# Designing a nanobody against the sulfur carrier protein ThiS

This site on ThiS posed a mixed chemical problem. A helix set an arginine beside two acidic residues, the neighbouring strands offered mostly small hydrophobic side chains, and the glycine-rich C-terminal tail presented mainly backbone.

Target sequence: MESQPEHTVWVNGTATSSGPGMSVAELVREMSDRQTGIAVAVNQSVLTRDEWAATILTAGDRVEIVGAVQGG

Starting nanobody: QVQLQESGGGLVQAGGSLRLSCAVSGSTSGIIELDWYRQAPGKQRELVASLFGGDDTEYADSVKGRFTITRDNAKNTVYLQMNSLKPEDTAVYYCHALQLELGGRLSLYDYWGQGTQVTVSS

The two are predicted to dock like this:
């Protein structure tokens, strides 16, 4: 059975190619200038930073990556 | 609003230990990460230790094995235990929190304490 080498996921509403088996951690590394001070949700479920490496993207996943703004 | 107040800094000889504390108060629901940063004169602020996802931690390579971040939920306090201190650990240490708010859109806020000076003499 042939598998496609790339998937389409949505990152902050924009279609993005991901490789097969790409983790959320890898996506963050490619899409974000920083690895701290951010939060990630996949399909409206927020991931803690310890979950990023273990969470594998699936075609059609909706990923939100948000950076912190100063509170108060 | 989240308020952070550091304490425990001071002067210590190389090889010594200090424990920094950060009192966390205010509207604290939604905090997903608590961190210690430091800034030495003339250098950029750098991440030292992070606490997230229950009990998960990460450390800068320069402090691994010497520093430990912990939390006491009953006291709403985060600690940085610093052992085997070196002169290059001299810096202002800052407590930092990330707070997530889910109000229609995913929003992330950060908060900083005022900092506490740690000076390690040779």
């Amino acid at each position: 059975m042939e598998s496609q080498p790339e998937h389409t996921v949505w990152v902050n509403g924009t279609a993005t190619s991901s490789g097969p088996g790409m983790s959320v951690a890898e996506l963050v590394r490619e899409m974000s200038d920083r690895q701290t001070g951010i939060a990630v949700a996949v399909n409206q479920s927020v991931l803690t930073r310890d979950e990023w490496a273990a969470t594998i993207l699936t075609a059609g996943d909706r990923v939100e990556i948000v950076g912190a703004v100063q509170g108060g | 609003q989240v308020q952070l107040q550091e304490s425990g800094g001071g002067l210590v000889q190389a090889g010594g230990s200090l424990r920094l504390s950060c009192a966390v108060s205010g509207s604290t629901s939604g905090i997903i990460e608590l961190d210690w940063y430091r800034q030495a004169p003339g250098k950029q602020r750098e991440l030292v230790a992070s606490l997230f996802g229950g009990d998960d931690t990460e450390y800068a390579d320069s402090v691994k094995g010497r520093f430990t971040i912990t939390r006491d939920n009953a006291k709403n306090t985060v600690y940085l235990q610093m052992n085997s201190l070196k002169p290059e650990d001299t810096a202002v240490y800052y407590c930092h929190a990330l707070q997530l708010e889910l109000g229609g859109r995913l929003s992330l806020y950060d908060y900083w304490g005022q900092g506490t000076q740690v000076t390690v003499s040779s």

All structures and effects described here were computed, and none was measured. Numbering is sequential along each chain and follows no antibody scheme.

In the starting model, binder Glu33, Ser50 and Glu58 made polar contacts with target Arg49, against which binder Phe52 also lay. The third complementarity-determining region (CDR3) covered the target's strands and tail. Each variant was built from and compared with the reference, the best design up to that point.

## Glu33→Gln/Leu98→Val

Glu33→Gln/Leu98→Val, in the binder's CDR1 and CDR3, was predicted to disfavor binding strongly. Glu33 had formed a salt bridge with target Arg49, and Leu98 had rested on target Gly37. The variant could not be placed reliably, so its contacts were unknown. Losing the charge was a plausible cause, although the shorter valine may also have mattered.

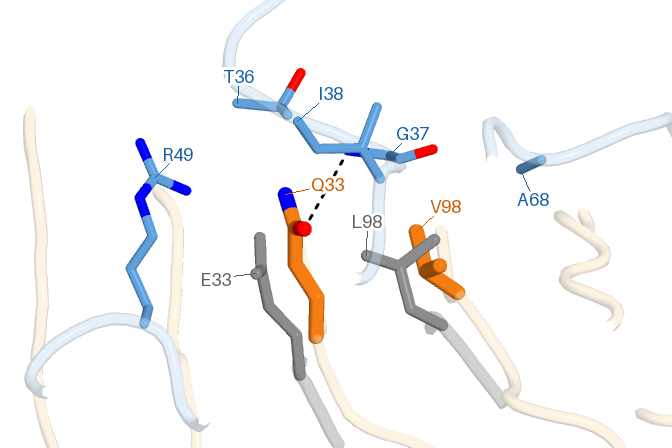
Leu98→Val/Glu33→Gln near target Gly37 and Arg49, with old side chains gray, new ones orange and target residues blue. In every panel, a dashed line is a polar contact in that particular model; some don't hold up in repeat predictions, and the text doesn't count them.

## Asp56→Arg

In a word, the prediction for Asp56→Arg was better. This CDR2 aspartate had sat close to another negative charge, target Asp50. Arginine instead formed salt bridges with target Asp50 and Glu51 and a hydrogen bond to target Thr48. Turning repulsion into attraction probably explained the gain, and this variant became the reference.

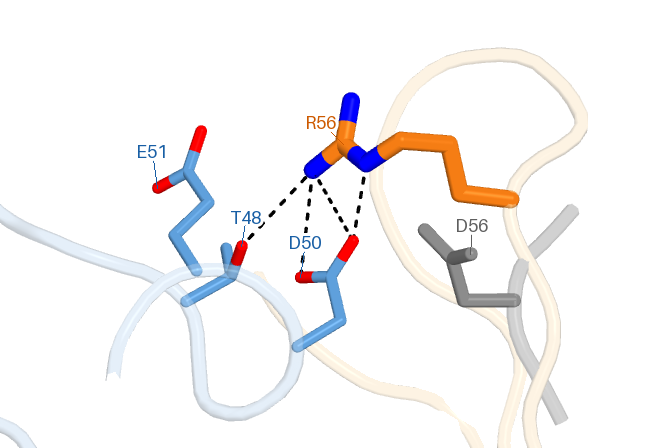
Asp56→Arg with target Thr48, Asp50 and Glu51.

## Gly53→Lys/Leu102→Ile

The Gly53→Lys/Leu102→Ile variant was expected to bind better. Neither position had kept a steady contact before. Now Lys53 in CDR2 grazed target Val46, Thr48 and Glu51, while Ile102 in CDR3 just reached target Val46. Extra positive charge may have suited the acidic patch, but such light contacts could not establish which mutation helped. Both were carried forward.

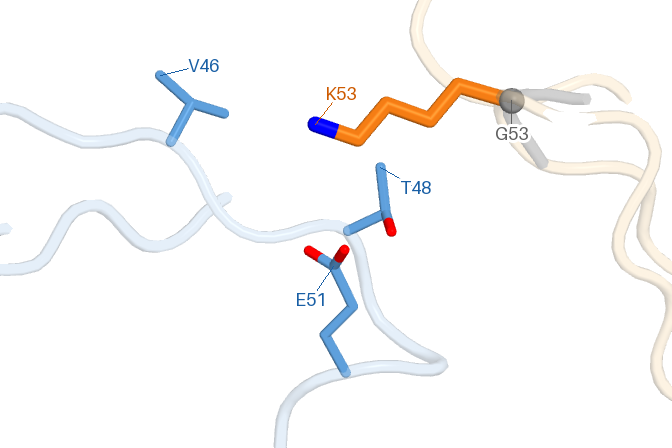
Gly53→Lys with target Val46, Thr48 and Glu51.

## Leu98→Val/Asp110→Pro

Within CDR3, Leu98→Val/Asp110→Pro strongly disfavored modelled binding. Val98 still lay against target Gly37, but Pro110 lost the aspartate's packing on target Ala68 and its backbone hydrogen bonds with target Val69 and Gly71, and the binder shifted. Proline lacks an amide hydrogen and constrains the chain, so it may have broken the pairing with the tail.

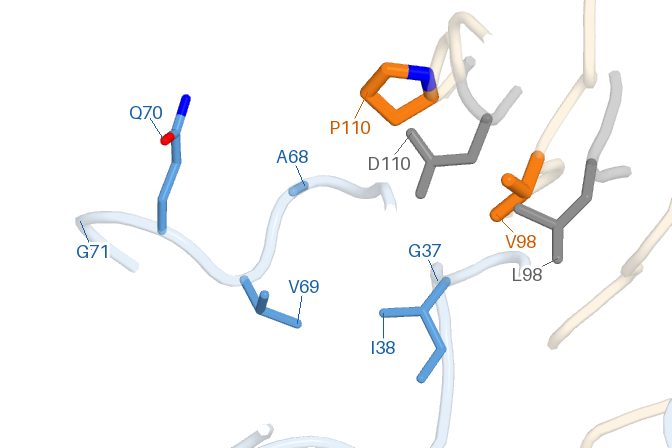
Asp110→Pro/Leu98→Val with target Gly37, Ala68, Val69 and Gly71.

## Asp35→Ser/Phe52→Pro

The short computed verdict on Asp35→Ser/Phe52→Pro was far worse. Phe52 in CDR2 had covered target Thr48, Arg49 and Asp50, whereas Asp35 in CDR1 had only brushed that arginine. Neither replacement held a steady contact, and binder Arg56 lost target Thr48 and Glu51. The ring may have supported the surrounding polar contacts, although its role was not isolated.

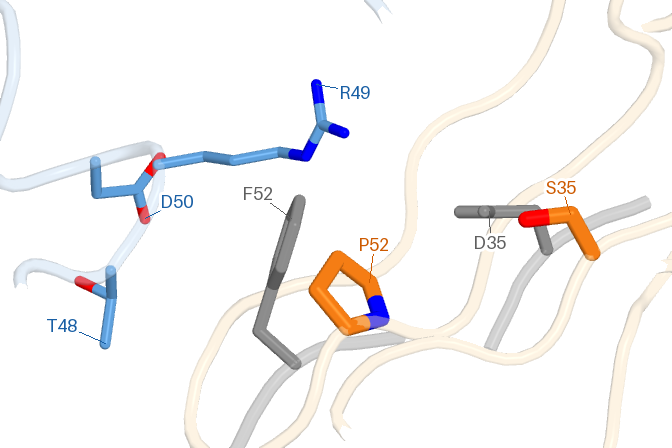
Phe52→Pro/Asp35→Ser with target Thr48, Arg49 and Asp50.

## Phe52→Pro/Leu100→Ala

The Phe52→Pro/Leu100→Ala variant was predicted to bind worse. Of the ring's target partners, Pro52 kept only Arg49, and Ala100 in CDR3 scarcely reached target Val46, where leucine had packed. Binder Arg56 lost its hydrogen bond and salt bridges. New packing by binder Ile32 and Ile102 apparently did not compensate.

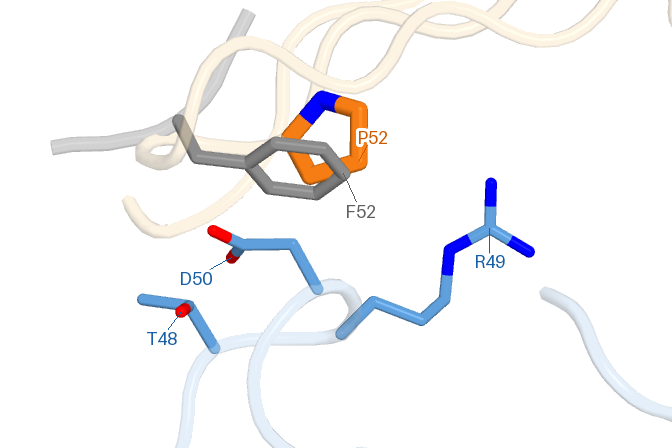
Phe52→Pro with target Thr48, Arg49 and Asp50.

## Ser50→Asn/Leu108→Tyr

Ser50→Asn/Leu108→Tyr, in CDR2 and CDR3, weighed heavily against predicted binding. Ser50 had hydrogen-bonded to target Arg49, and Leu108 had lain across target Ile38, Ala39 and Val66 through Ala68. No trustworthy arrangement emerged for the variant. Tyrosine may have been too bulky against the strands, or asparagine may have disturbed the arginine's surroundings.

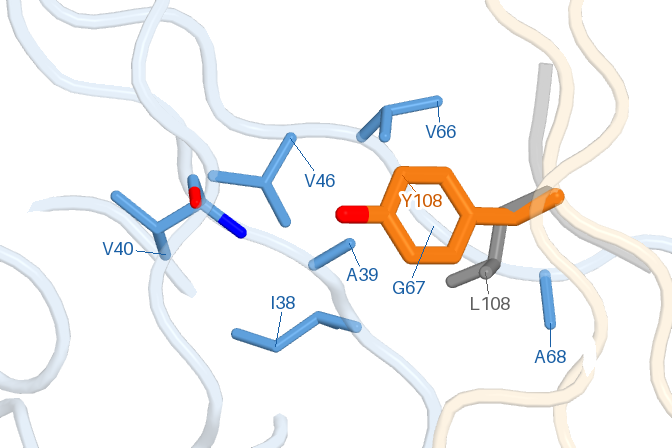
Leu108→Tyr, laid onto the reference pose, with target Ile38, Ala39, Val66 and Ala68.

## Arg56→Glu/Tyr109→Lys

Summed up briefly, Arg56→Glu/Tyr109→Lys was modelled as far worse. The reference had paired Arg56 with target Asp50 and Glu51 and laid CDR3's Tyr109 on target Val69 and Gly71. The variant had no dependable placement. Renewed repulsion at position 56 would fit the earlier aspartate result, but losing the ring could also have contributed.

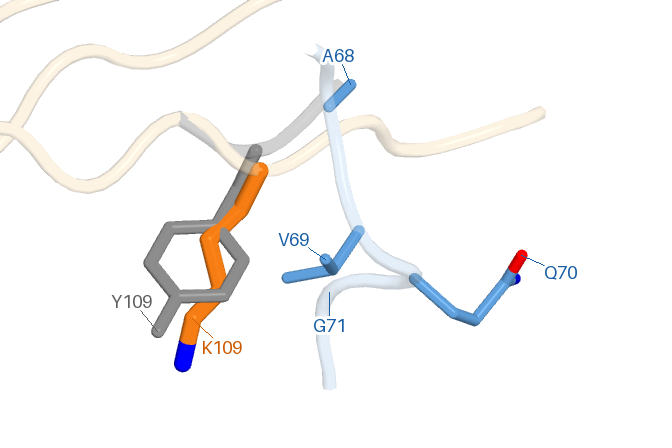
Tyr109→Lys with target Ala68 through Gly71.

## Phe52→Ala/Asp110→Lys

The Phe52→Ala/Asp110→Lys variant was expected to bind far worse. Lys110 preserved the backbone hydrogen bonds with target Val69 and Gly71. Ala52, however, made no steady contact, binder Ser50 lost its bond to target Arg49, and binder Arg56 lost target Thr48 and Glu51. This pointed toward the missing ring without excluding the charge reversal.

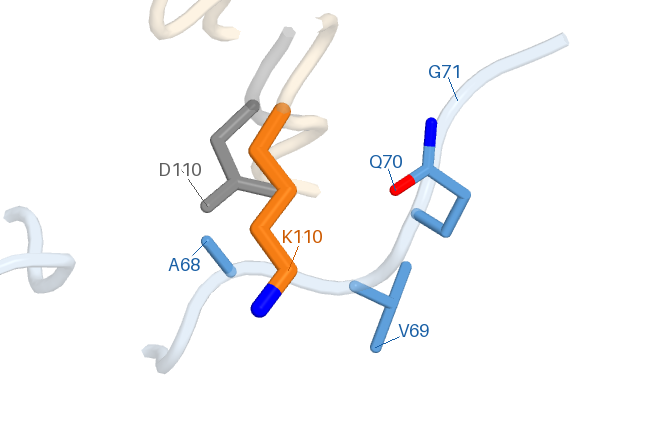
Asp110→Lys with target Ala68 through Gly71.

## Arg56→Gln/Leu106→Tyr

Arg56→Gln/Leu106→Tyr disfavored computed binding. Gln56 hydrogen-bonded to the backbone of target Asp50 but could not form arginine's salt bridges, and binder Ser50 and Phe52 also lost contacts. In CDR3, Tyr106 kept target Glu64, exchanged target Val66 for Ala41 and Val46, and bonded to the backbone of target Gln44. The lost charge pairing may have outweighed these additions.

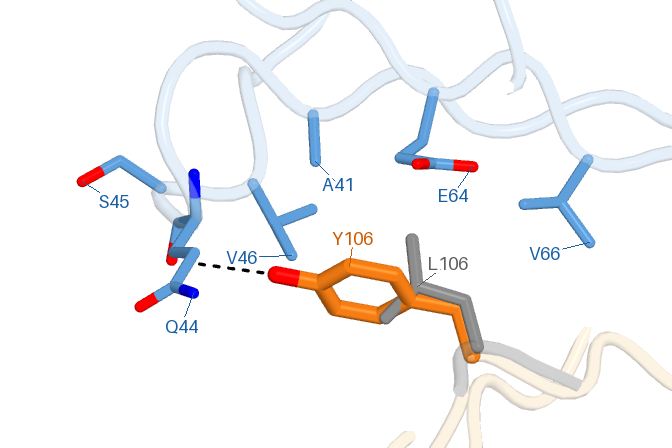
Leu106→Tyr with target Ala41, Gln44, Val46, Glu64 and Val66.

## Phe52→Gly/Asp110→Lys

The prediction for Phe52→Gly/Asp110→Lys came down to two words: far worse. Gly52 lost the ring's contacts, and target Arg49 lost its bonds to binder Glu33 and Ser50. Lys110 again maintained the backbone pairing but now approached the like-charged target Arg34. Both a loosened hold on the helix and repulsion were plausible costs.

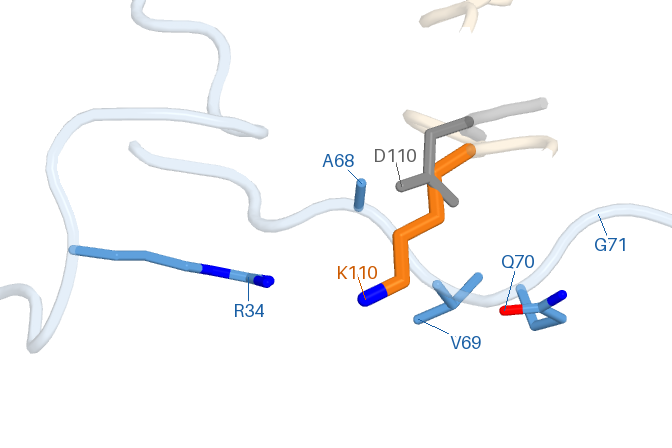
Asp110→Lys with target Arg34 and Ala68 through Gly71.

## Leu100→Ala/Leu108→Gly

The Leu100→Ala/Leu108→Gly variant was predicted to bind better and became the reference. Ala100 only skimmed target Ala39 and Val46, while Gly108 gave up leucine's packing but kept the backbone hydrogen bond with target Val69. Binder Ile32, Ile102 and Leu106 gained packing on target Val46, Gln44 and Ala39, respectively. Removing bulk may have let these residues settle onto the target, although neither mutation could be credited alone.

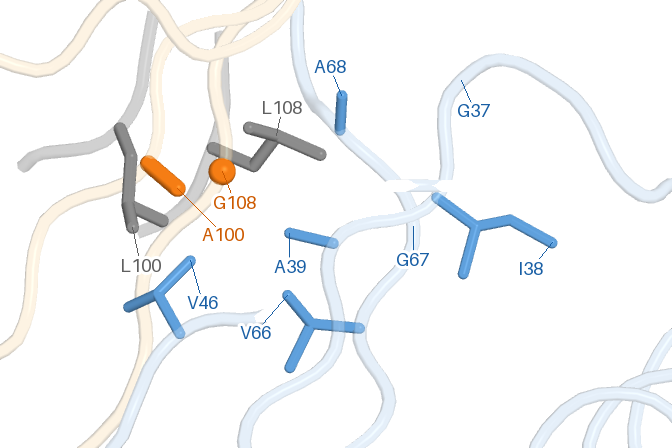
Leu108→Gly/Leu100→Ala with target Ile38, Ala39, Val46 and Val66.

## Glu33→Gln/Tyr109→Phe

Glu33→Gln/Tyr109→Phe strongly disfavored binding in the model. Phe109 kept tyrosine's contacts with target Val69 and Gly71. Gln33 lost the salt bridge to target Arg49 and merely brushed target Ile38 and Ala39, while binder Phe52 came away from target Arg49 and Asp50. As in the earlier Gln33 variant, the missing charge was a likely cause.

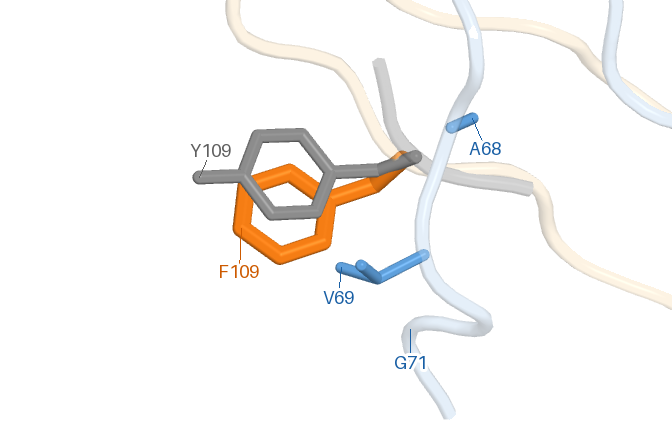
Tyr109→Phe, with the old binder laid onto the new pose, beside target Ala68, Val69 and Gly71.

## Ser50→Thr

One word for the predicted effect of Ser50→Thr would be neutral. Threonine retained a hydroxyl and the hydrogen bond to target Arg49, and its extra methyl group appeared to matter little. The reference kept serine.

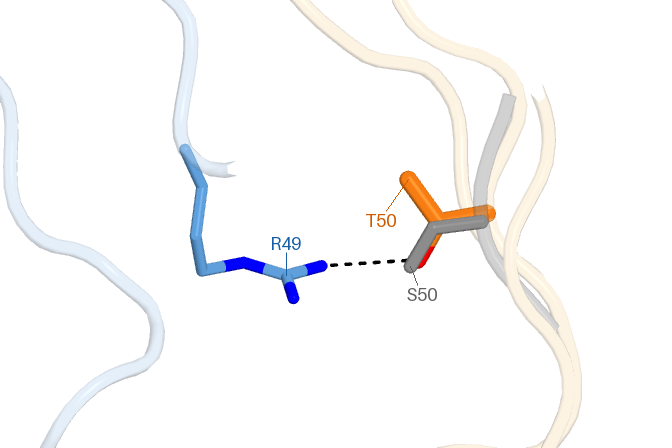
Ser50→Thr with target Arg49.

## Ile32→Thr/Leu98→Tyr

The Ile32→Thr/Leu98→Tyr variant was expected to bind much worse. Ile32 in CDR1 had rested on target Val46, and Leu98 had lightly touched target Gly37, Ile38 and Ala68. The new complex was too uncertain to interpret. Threonine might have weakened a hydrophobic contact, or tyrosine might have crowded the interface.

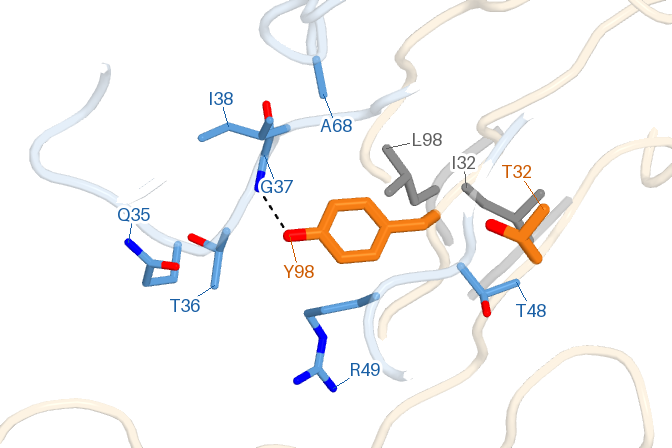
Leu98→Tyr/Ile32→Thr with target Gly37, Ile38, Arg49 and Ala68.

## Asp35→Lys/Phe52→Gln

Asp35→Lys/Phe52→Gln was computed to disfavor binding sharply. Both original residues had touched target Arg49, the aspartate only faintly, and the variant could not be positioned with confidence. Lysine may have repelled that arginine, while glutamine removed the ring that had covered it.

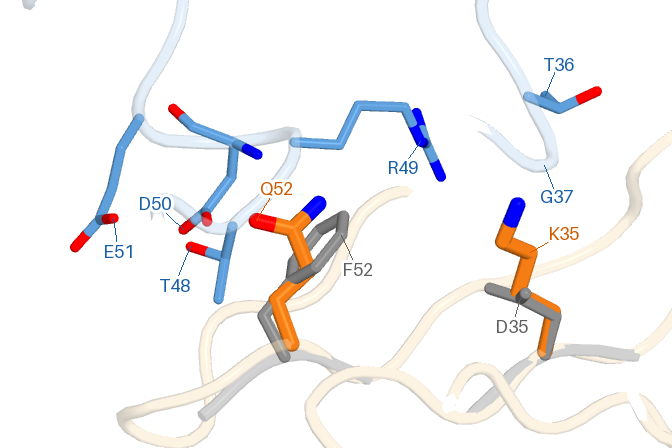
Phe52→Gln/Asp35→Lys, laid onto the reference pose, with target Thr48, Arg49, Asp50 and Glu51.

## Gly53→Lys/Asp56→Arg/Leu100→Ala/Leu102→Ile/Leu108→Gly

The best design carried these five mutations. It was predicted to bind far better than the starting nanobody, and its interface was modelled with confidence.

Final sequence: QVQLQESGGGLVQAGGSLRLSCAVSGSTSGIIELDWYRQAPGKQRELVASLFKGDRTEYADSVKGRFTITRDNAKNTVYLQMNSLKPEDTAVYYCHALQAEIGGRLSGYDYWGQGTQVTVSS

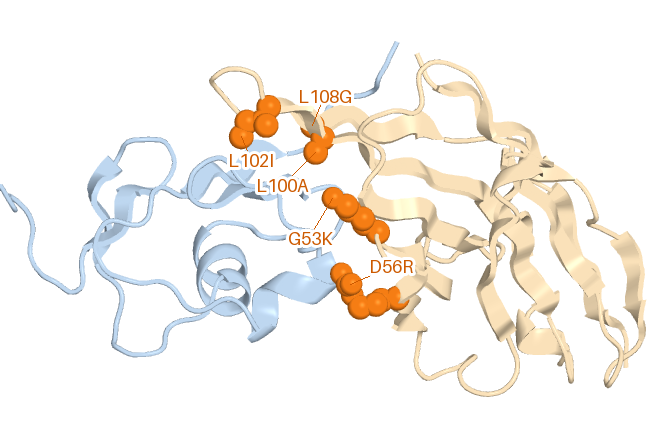
The final complex, with the target pale blue, the binder pale orange and side chains that differ from the start as orange spheres.

At the target's helix, the predictions favored complementary charges: binder Glu33 and Glu58 against target Arg49, and binder Arg56 against target Asp50 and Glu51. Only Arg56 was shown to help by a single mutation, and Glu58 was never varied. A small hydroxyl side chain, serine or threonine, suited binder position 50. Every variant lacking binder Phe52 fared worse, though each carried a second mutation.

Along the strands and tail, the predictions favored aliphatic packing from binder Ile32, Ile102 and Leu106, together with small residues at 100 and 108. The backbones of binder Gly108 and Asp110 paired with the target's tail at Val69 and Gly71, flanked by the rings of binder Tyr109 and Tyr111.

On evidence mostly from paired mutations, the predictions argued against a binder with a neutral residue at 33, lysine at 35, no ring at 52, an acid at 56, tyrosine at 98 or 108, or proline at 110.